The target was the single-stranded nucleic acid binding R3H domain protein from Candidatus Woesebacteria bacterium, and the binder was a small designed protein of 68 residues.

Target sequence: MTSQEKSDPKTILEDLVKNLFSLLGLTIEFRVNQEEDFYLVDLKTESEAGLLIGRQGENINAIKTFLQLSLKQKTGEWHQVKVNVGDWLERQEEYLKDLAEKTAKKAKETGAPQYLYNLSADQRKIIHLTIGNIQGVKSESVGEGKERCLVITPDASYKGKSFEEKK

Starting binder sequence, the first baseline: DDDDDEFELMFNILLEGYKKYISKKYPKFKDKFEQLLEQVVDIAEEFKDGEPFIKIVNFIIRILDRQA

Modelled complex:
Amino acid sequence: MTSQEKSDPKTILEDLVKNLFSLLGLTIEFRVNQEEDFYLVDLKTESEAGLLIGRQGENINAIKTFLQLSLKQKTGEWHQVKVNVGDWLERQEEYLKDLAEKTAKKAKETGAPQYLYNLSADQRKIIHLTIGNIQGVKSESVGEGKERCLVITPDASYKGKSFEEKK
Amino acid sequence: DDDDDEFELMFNILLEGYKKYISKKYPKFKDKFEQLLEQVVDIAEEFKDGEPFIKIVNFIIRILDRQA
Repeated sequence: MTSQEKSDPKTILEDLVKNLFSLLGLTIEFRVNQEEDFYLVDLKTESEAGLLIGRQGENINAIKTFLQLSLKQKTGEWHQVKVNVGDWLERQEEYLKDLAEKTAKKAKETGAPQYLYNLSADQRKIIHLTIGNIQGVKSESVGEGKERCLVITPDASYKGKSFEEKK
Repeated sequence: DDDDDEFELMFNILLEGYKKYISKKYPKFKDKFEQLLEQVVDIAEEFKDGEPFIKIVNFIIRILDRQA
């Protein structure tokens, strides 16, 4: 890539969002904020939130995929993108933490490893960090590509990362 | 090259199927759909991966279904 022809990635991402919704015939206000490790595309709507999220998040995930791949194509570099409307990202994080806790409980009750498939790298990170704070279990990612999964294993000797409690 | 030719053949078949579907069911959206599709095609060809294309096009169709 030549050094003088690229716009700022934030500006490119803003244009991508505007173009997508214009071509879809939707008027959606939005803001793009650059965070430390990602760009946040915050869609400002209440009336269209359900449409933009879709069943089980299928639409908002498709928007993320389009924007992230398009940004890579236009800048030549990978940039992490998150898409939000309302409290969607907060709800997804809560869901993943609950899943981690339930899976840890099952691992302890059965004494057997538990496997979580079909998770993105960001989702595995949230679950892994949550498991790290739970006594009696550990987690690790195994496999590659689409077969990559998170394995939660009983570990009676593990006290949890947050357990420097004063008594 | 032969892997590229296989991908492009399969991909063009999928692409023509989606174009035909949209032209028949949502004729007023044909031009806008094709503009979006051009961008998505470029992505699929660059990464030699049809999965993102299918995900994005199905999203577009779901939006159009709501507006019909």

The structures were computer models, and every effect on binding described here came from a computed interface score, not from an experiment.

The first mutant carried a single swap in the binder's helix 3, I63Y, and it was predicted to bind much more weakly than the baseline. The original I63 lay against L24, L26 and L51 of the target, and Y63 still reached all three. What changed was nearby: the binder's Q35 lost its contact with the target's L23, L36 lost L20, and V40 lost F66. Tyrosine is larger than isoleucine and carries a polar hydroxyl, so it may have suited this greasy spot poorly, although the contacts alone do not account for so large a drop. The baseline stayed as it was.

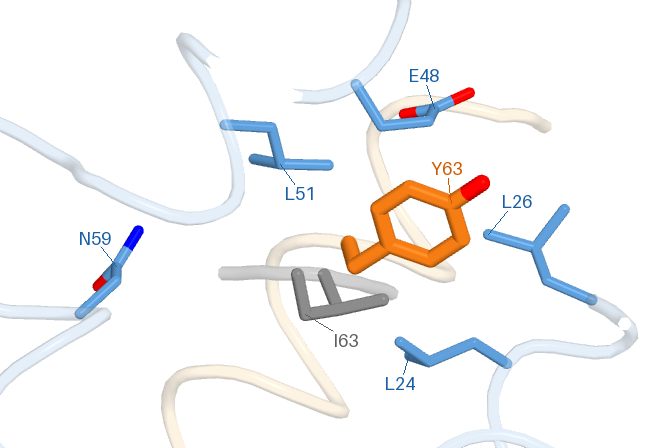
Binder swap I63Y, with the old side chain in gray, the new one in orange, and target residues L24, L26, E48, L51 and N59 in blue. These views use one predicted model apiece and draw its polar contacts as dashes; the text goes by what most predictions agree on, which may be fewer bonds.

The next mutant joined two swaps, F29W in helix 2 and F59Y in helix 3, and the pair was predicted to be strongly damaging. In the baseline, F29 made only light contact with the target's L23, L24 and G25, while F59 was much more engaged, resting against L24, N59, A62 and I63 of the target. The model gave no dependable placement for either new side chain. One possible reason is that tyrosine brought a hydroxyl group into a largely nonpolar setting, but the two swaps were never separated, so neither can be blamed alone. The baseline was kept.

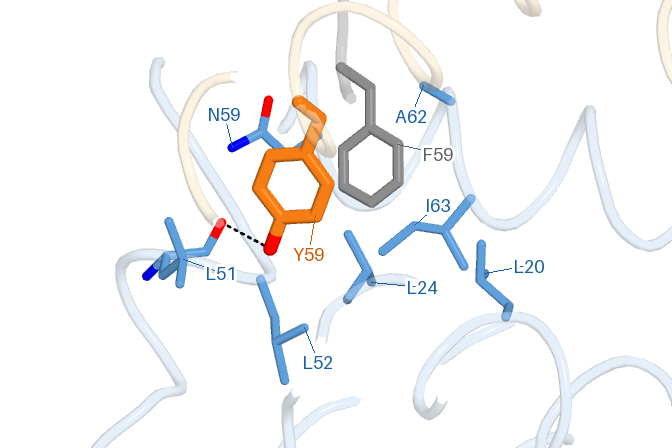
Binder swap F59Y, shown with target residues L20, L24, L51, L52, N59, A62 and I63.

L36F + Q67A followed, one swap in helix 2 and one in helix 3, and together they were predicted to diminish binding. L36 had nestled among the target's L20, L23 and L24; F36 kept L23, gave up the other two and gained F66. Q67 had used its side chain to hydrogen-bond to the backbone of the target's L24, and A67 held no steady contact. Alanine's side chain cannot form hydrogen bonds, which probably contributed, but the share owed to each swap is unknown. The baseline did not change.

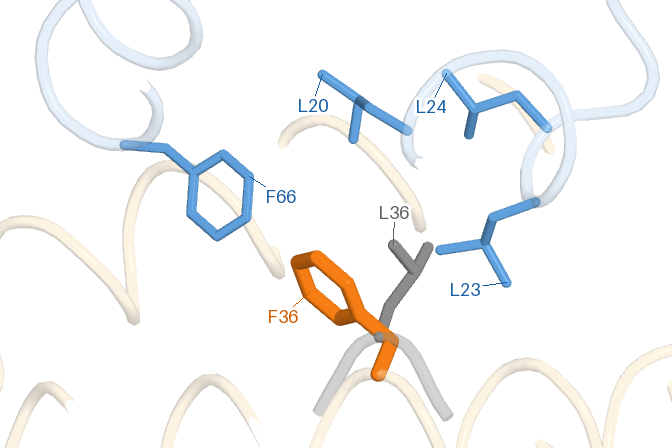
Binder swap L36F, shown with target residues L20, L23, L24 and F66.

Another mutant tested I56N alone, in helix 3, and its modelled interaction with the target became much weaker. I56 had been in contact with the target's T65 and F66. N56 held on to F66 but lost T65. The likely reason is polarity: asparagine's amide group gains little from sitting beside an aromatic ring, where isoleucine offered a purely hydrophobic surface. The baseline kept its isoleucine.

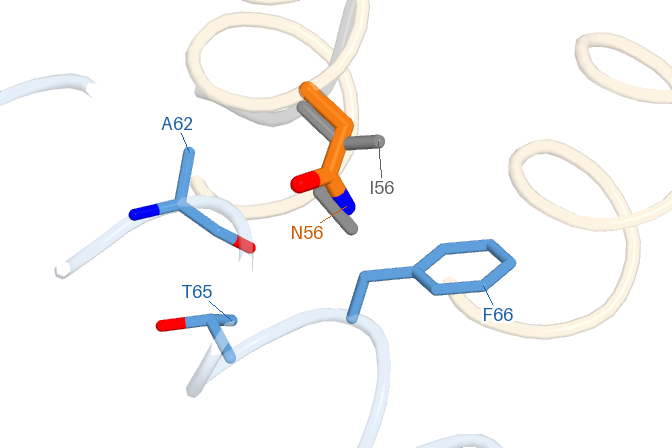
Binder swap I56N, shown with target residues A62, T65 and F66.

D42E + F59L paired a swap in helix 2 with one in helix 3, and the predicted effect was negative. D42 had made a hydrogen bond from its own backbone to the target's Q73, whereas E42 only grazed that residue. L59 kept the target's I63 and picked up L51, but it no longer reached L24, N59 or A62. Leucine is smaller than phenylalanine and has no ring, so it may have covered this patch less fully. With both swaps present, the loss could not be assigned to either, and the baseline was retained.

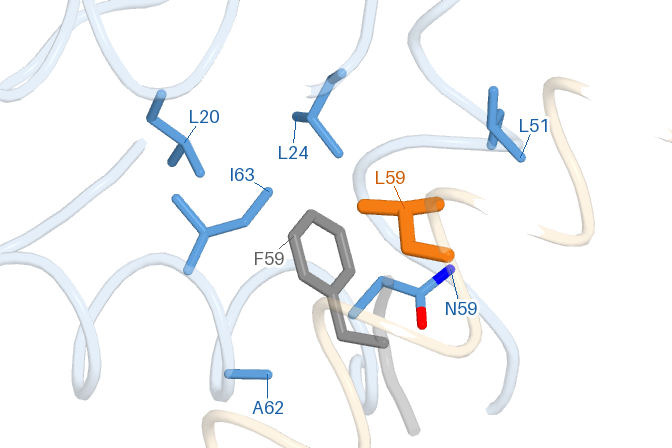
Binder swap F59L, shown with target residues L20, L24, L51, N59, A62 and I63.

In the mutant L36Q + E46L, both swaps fell in helix 2, and binding was predicted to diminish severely. L36 had been surrounded by leucines of the target, L20, L23 and L24, and E46 had hydrogen-bonded to the target's Q73. Neither Q36 nor L46 settled into a trustworthy position in the model. The pair put a polar side chain where a greasy one had been and a greasy one where a charged one had been, a plausible recipe for mismatch at both sites. Which mattered more was not shown, and the baseline stood.

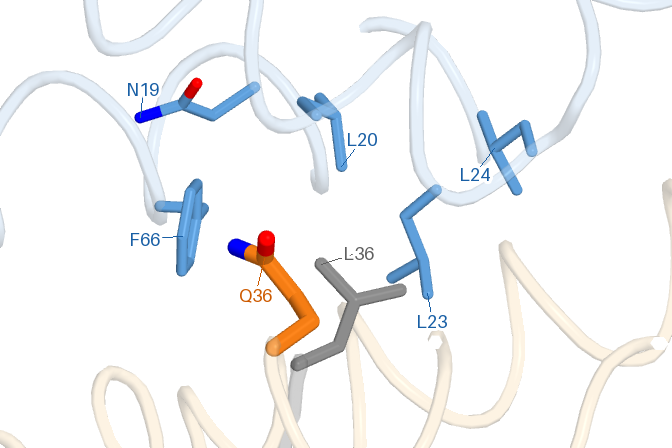
Binder swap L36Q, shown with target residues N19, L20, L23, L24 and F66.

I43V + I56F combined a helix 2 swap with a helix 3 swap, and the mutant was predicted to bind more weakly. I43 had touched the target's F66, L69 and S70; V43 kept only L69 and added Q73. At the other site, F56 stayed against F66, traded T65 for L20, and was bulkier than the isoleucine it replaced. Extra bulk at position 56 may have disturbed the fit, but the contacts did not settle which swap was responsible. The baseline kept both isoleucines.

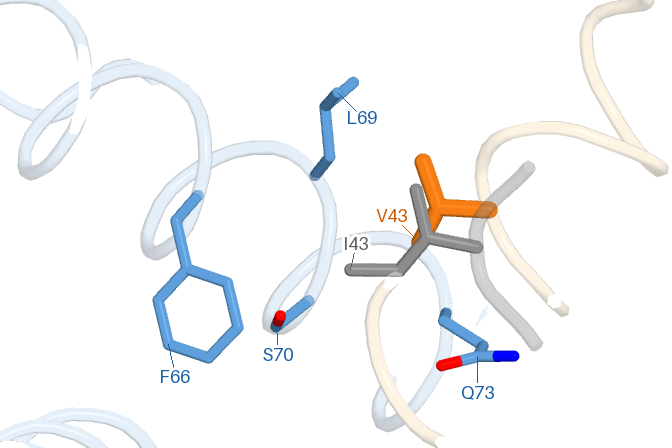
Binder swap I43V, shown with target residues F66, L69, S70 and Q73.

F59E came next as a single swap in helix 3, and it was predicted to be highly damaging. F59 had rested against the target's L24, N59, A62 and I63, three of them nonpolar. The model found no convincing position for E59. A negative charge is costly to bury among nonpolar side chains, which probably explains the drop. Because this swap was made alone, the loss belonged to position 59 itself. The baseline kept phenylalanine there.

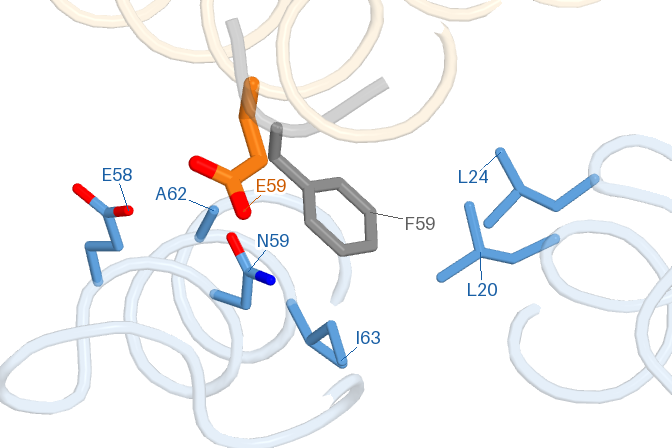
Binder swap F59E, laid onto the earlier design's pose, with target residues L20, L24, E58, N59, A62 and I63.

The K55S mutant, also a single change in helix 3, was predicted to be tolerated, with binding about the same as before. K55 had touched just one target residue, A62, and the much shorter S55 scarcely reached it. Lysine's long chain and positive charge apparently added little here, since losing them cost almost nothing. With no gain to carry forward, the baseline kept K55.

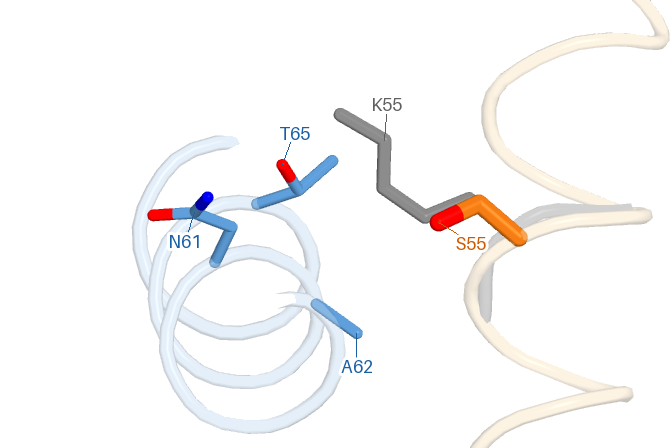
Binder swap K55S, shown with target residues N61, A62 and T65.

L36H returned to helix 2 with one swap, and the modelled interaction became far weaker. L36 had filled a site lined by the target's L20, L23 and L24, and H36 could not be placed there with any confidence. Histidine is polar, so it probably made a poor partner for three leucines. As no other residue was altered, this mutant showed that replacing L36 could be harmful by itself. The baseline retained the leucine.

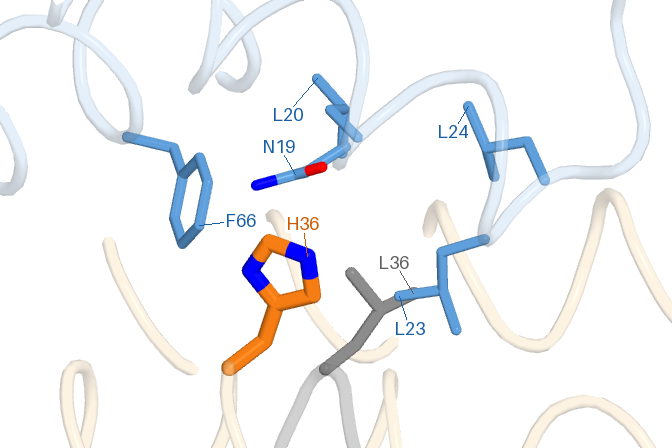
Binder swap L36H, shown with target residues N19, L20, L23, L24 and F66.

F29V + E46R, two swaps in helix 2, were together predicted to diminish binding strongly. F29 had been in light contact with the target's L23, L24 and G25, and V29 made only a faint contact with L23. E46 had hydrogen-bonded to the target's Q73, while R46 found no stable partner. Swapping glutamate for arginine reversed the charge, which may have been unfavorable, but the smaller side chain at position 29 could also have contributed. The baseline remained in place.

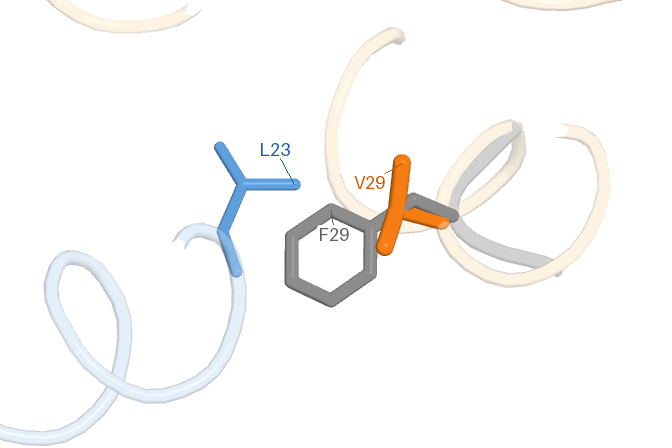
Binder swap F29V, with the old binder laid onto the new pose, and target residue L23.

R62D was a lone swap in helix 3, and its predicted effect was negative. R62 had formed a salt bridge with the target's E58, lain alongside it, and hydrogen-bonded to the target's N59. D62 kept the link to N59 but lost E58 altogether. Aspartate and glutamate are both negatively charged, so an attraction had probably been replaced by repulsion. The baseline kept its arginine.

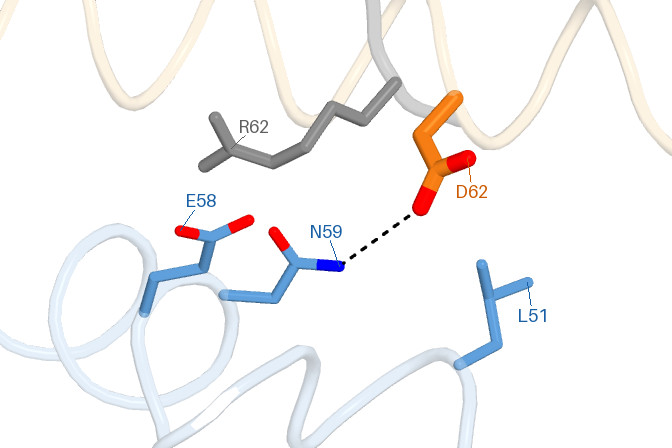
Binder swap R62D, shown with target residues L51, E58 and N59.

The mutant L36Y + F47M changed two positions in helix 2 and was predicted to be severely damaging. L36 had sat against the target's L20, L23 and L24, and F47 against L69, K72 and W78. Neither Y36 nor M47 had a reliable position in the model. Tyrosine's larger, hydroxyl-bearing side chain may not have suited the leucine-lined site, though the loss of the ring at position 47 could have mattered too. The baseline was left alone.

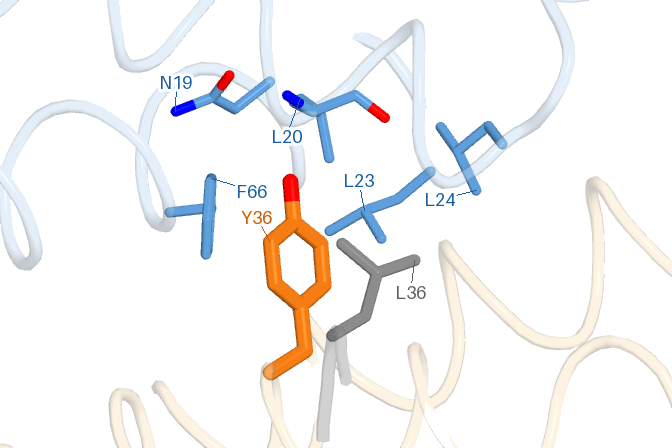
Binder swap L36Y, shown with target residues N19, L20, L23, L24 and F66.

K32N + R66Y placed one swap in helix 2 and one in helix 3, and the mutant was predicted to bind more tightly. N32 kept K32's contact with the target's L23 and added a hydrogen bond from its side chain to that residue's backbone. Y66 stayed against the target's L51 but gave up the salt bridge that R66 had made with E48. The new hydrogen bond offers a plausible reason for the gain, yet the two swaps were not tested apart, so they share the credit. Both were carried forward, and this mutant became the baseline.

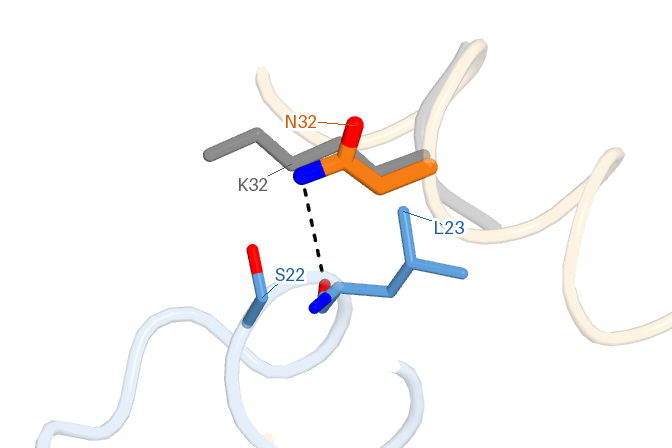
Binder swap K32N, shown with target residues S22 and L23.

Against that new baseline, E46D in helix 2 was predicted to leave binding essentially unchanged. E46 had both hydrogen-bonded to the target's Q73 and lain against it; D46 kept the hydrogen bond but lost the broader contact. The two side chains share the same negative charge and differ by only a small step in length, which fits the neutral result. The baseline kept E46.

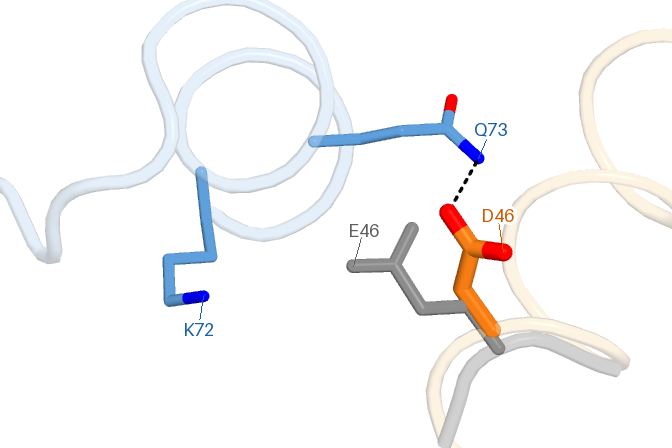
Binder swap E46D, shown with target residues K72 and Q73.

I63V, a single swap in helix 3, was likewise predicted to be tolerated, with no meaningful change. V63 touched the same target residues as I63 had: L24, L26 and L51. Elsewhere, the binder's Y66 gained a hydrogen bond to the target's E48, while Q39 lost one to N19. Valine is slightly smaller than isoleucine but just as nonpolar, which probably made the exchange an even one. The baseline kept I63.

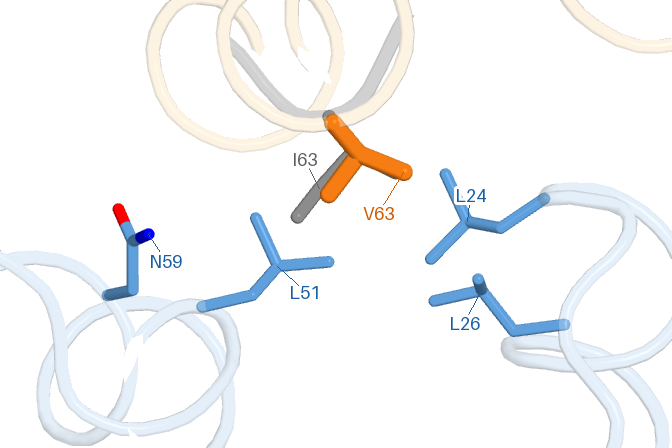
Binder swap I63V, shown with target residues L24, L26, L51 and N59.

I43V, this time as the only swap, was predicted to boost binding. V43, in helix 2, kept the target's L69, gave up F66 and S70, and gained K72, Q73 and W78. Around it, the binder's L36 reached F66, V40 reached L69, and E38 formed a hydrogen bond from its backbone to Q73; E46 lost its hydrogen bond to Q73, and P52 lost L69. The smaller valine may have let the helix settle more favorably. The same swap had appeared earlier beside I56F in a weaker mutant, but the baseline then also lacked N32 and Y66, so the comparison does not prove that F56 was at fault. V43 was carried forward.

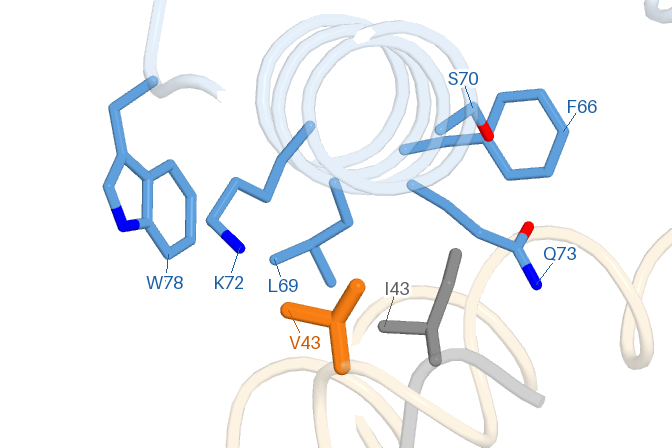
Binder swap I43V, shown with target residues F66, L69, S70, K72, Q73 and W78.

The best design overall was therefore the starting binder with K32N + R66Y + I43V, and it was predicted to bind far more tightly than the start.

Best binder sequence: DDDDDEFELMFNILLEGYKKYISKKYPKFKDNFEQLLEQVVDVAEEFKDGEPFIKIVNFIIRILDYQA

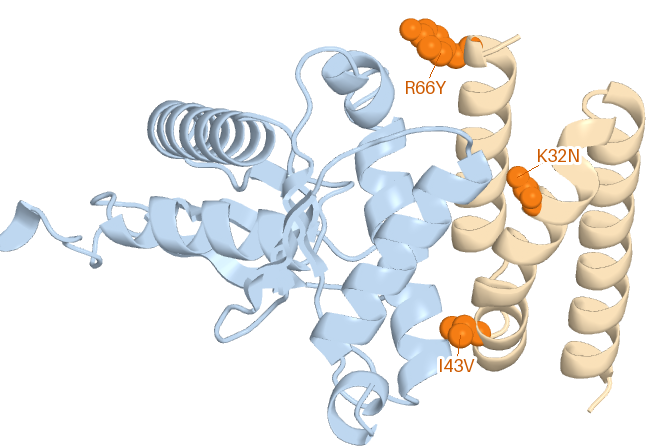
The whole final complex, with the target in pale blue, the binder in pale orange, and the side chains at K32N, R66Y and I43V as orange spheres.

Taken together, the predictions favored a binder that set two helices against a mostly greasy target surface and placed a few polar contacts around it. Position 59 called for phenylalanine: glutamate was strongly damaging alone, and the mutants with tyrosine or leucine also lost binding, though each carried a second swap. Position 36 favored leucine. Histidine failed there by itself, and phenylalanine, glutamine and tyrosine appeared only in weaker pairs. Position 56 favored isoleucine over polar asparagine, while the case against phenylalanine was less certain. Position 63 accepted isoleucine or valine but not the larger tyrosine. At position 43, valine improved on isoleucine in the later baseline.

Charge mattered at particular places. An arginine at position 62 suited the target's E58, and aspartate there was unfavorable. At position 46, glutamate and aspartate were interchangeable, whereas leucine and arginine occurred only in much weaker pairs. Asparagine at 32 and tyrosine at 66 were favored together, with their separate contributions unresolved. Position 55 seemed free to vary, at least to serine. Q67, with its hydrogen bond to the backbone of the target's L24, seemed worth keeping, although its loss was tested only alongside L36F. The predictions thus advised against putting polar or charged side chains into the leucine-rich contacts, adding bulk at position 63, or placing a negative charge opposite E58.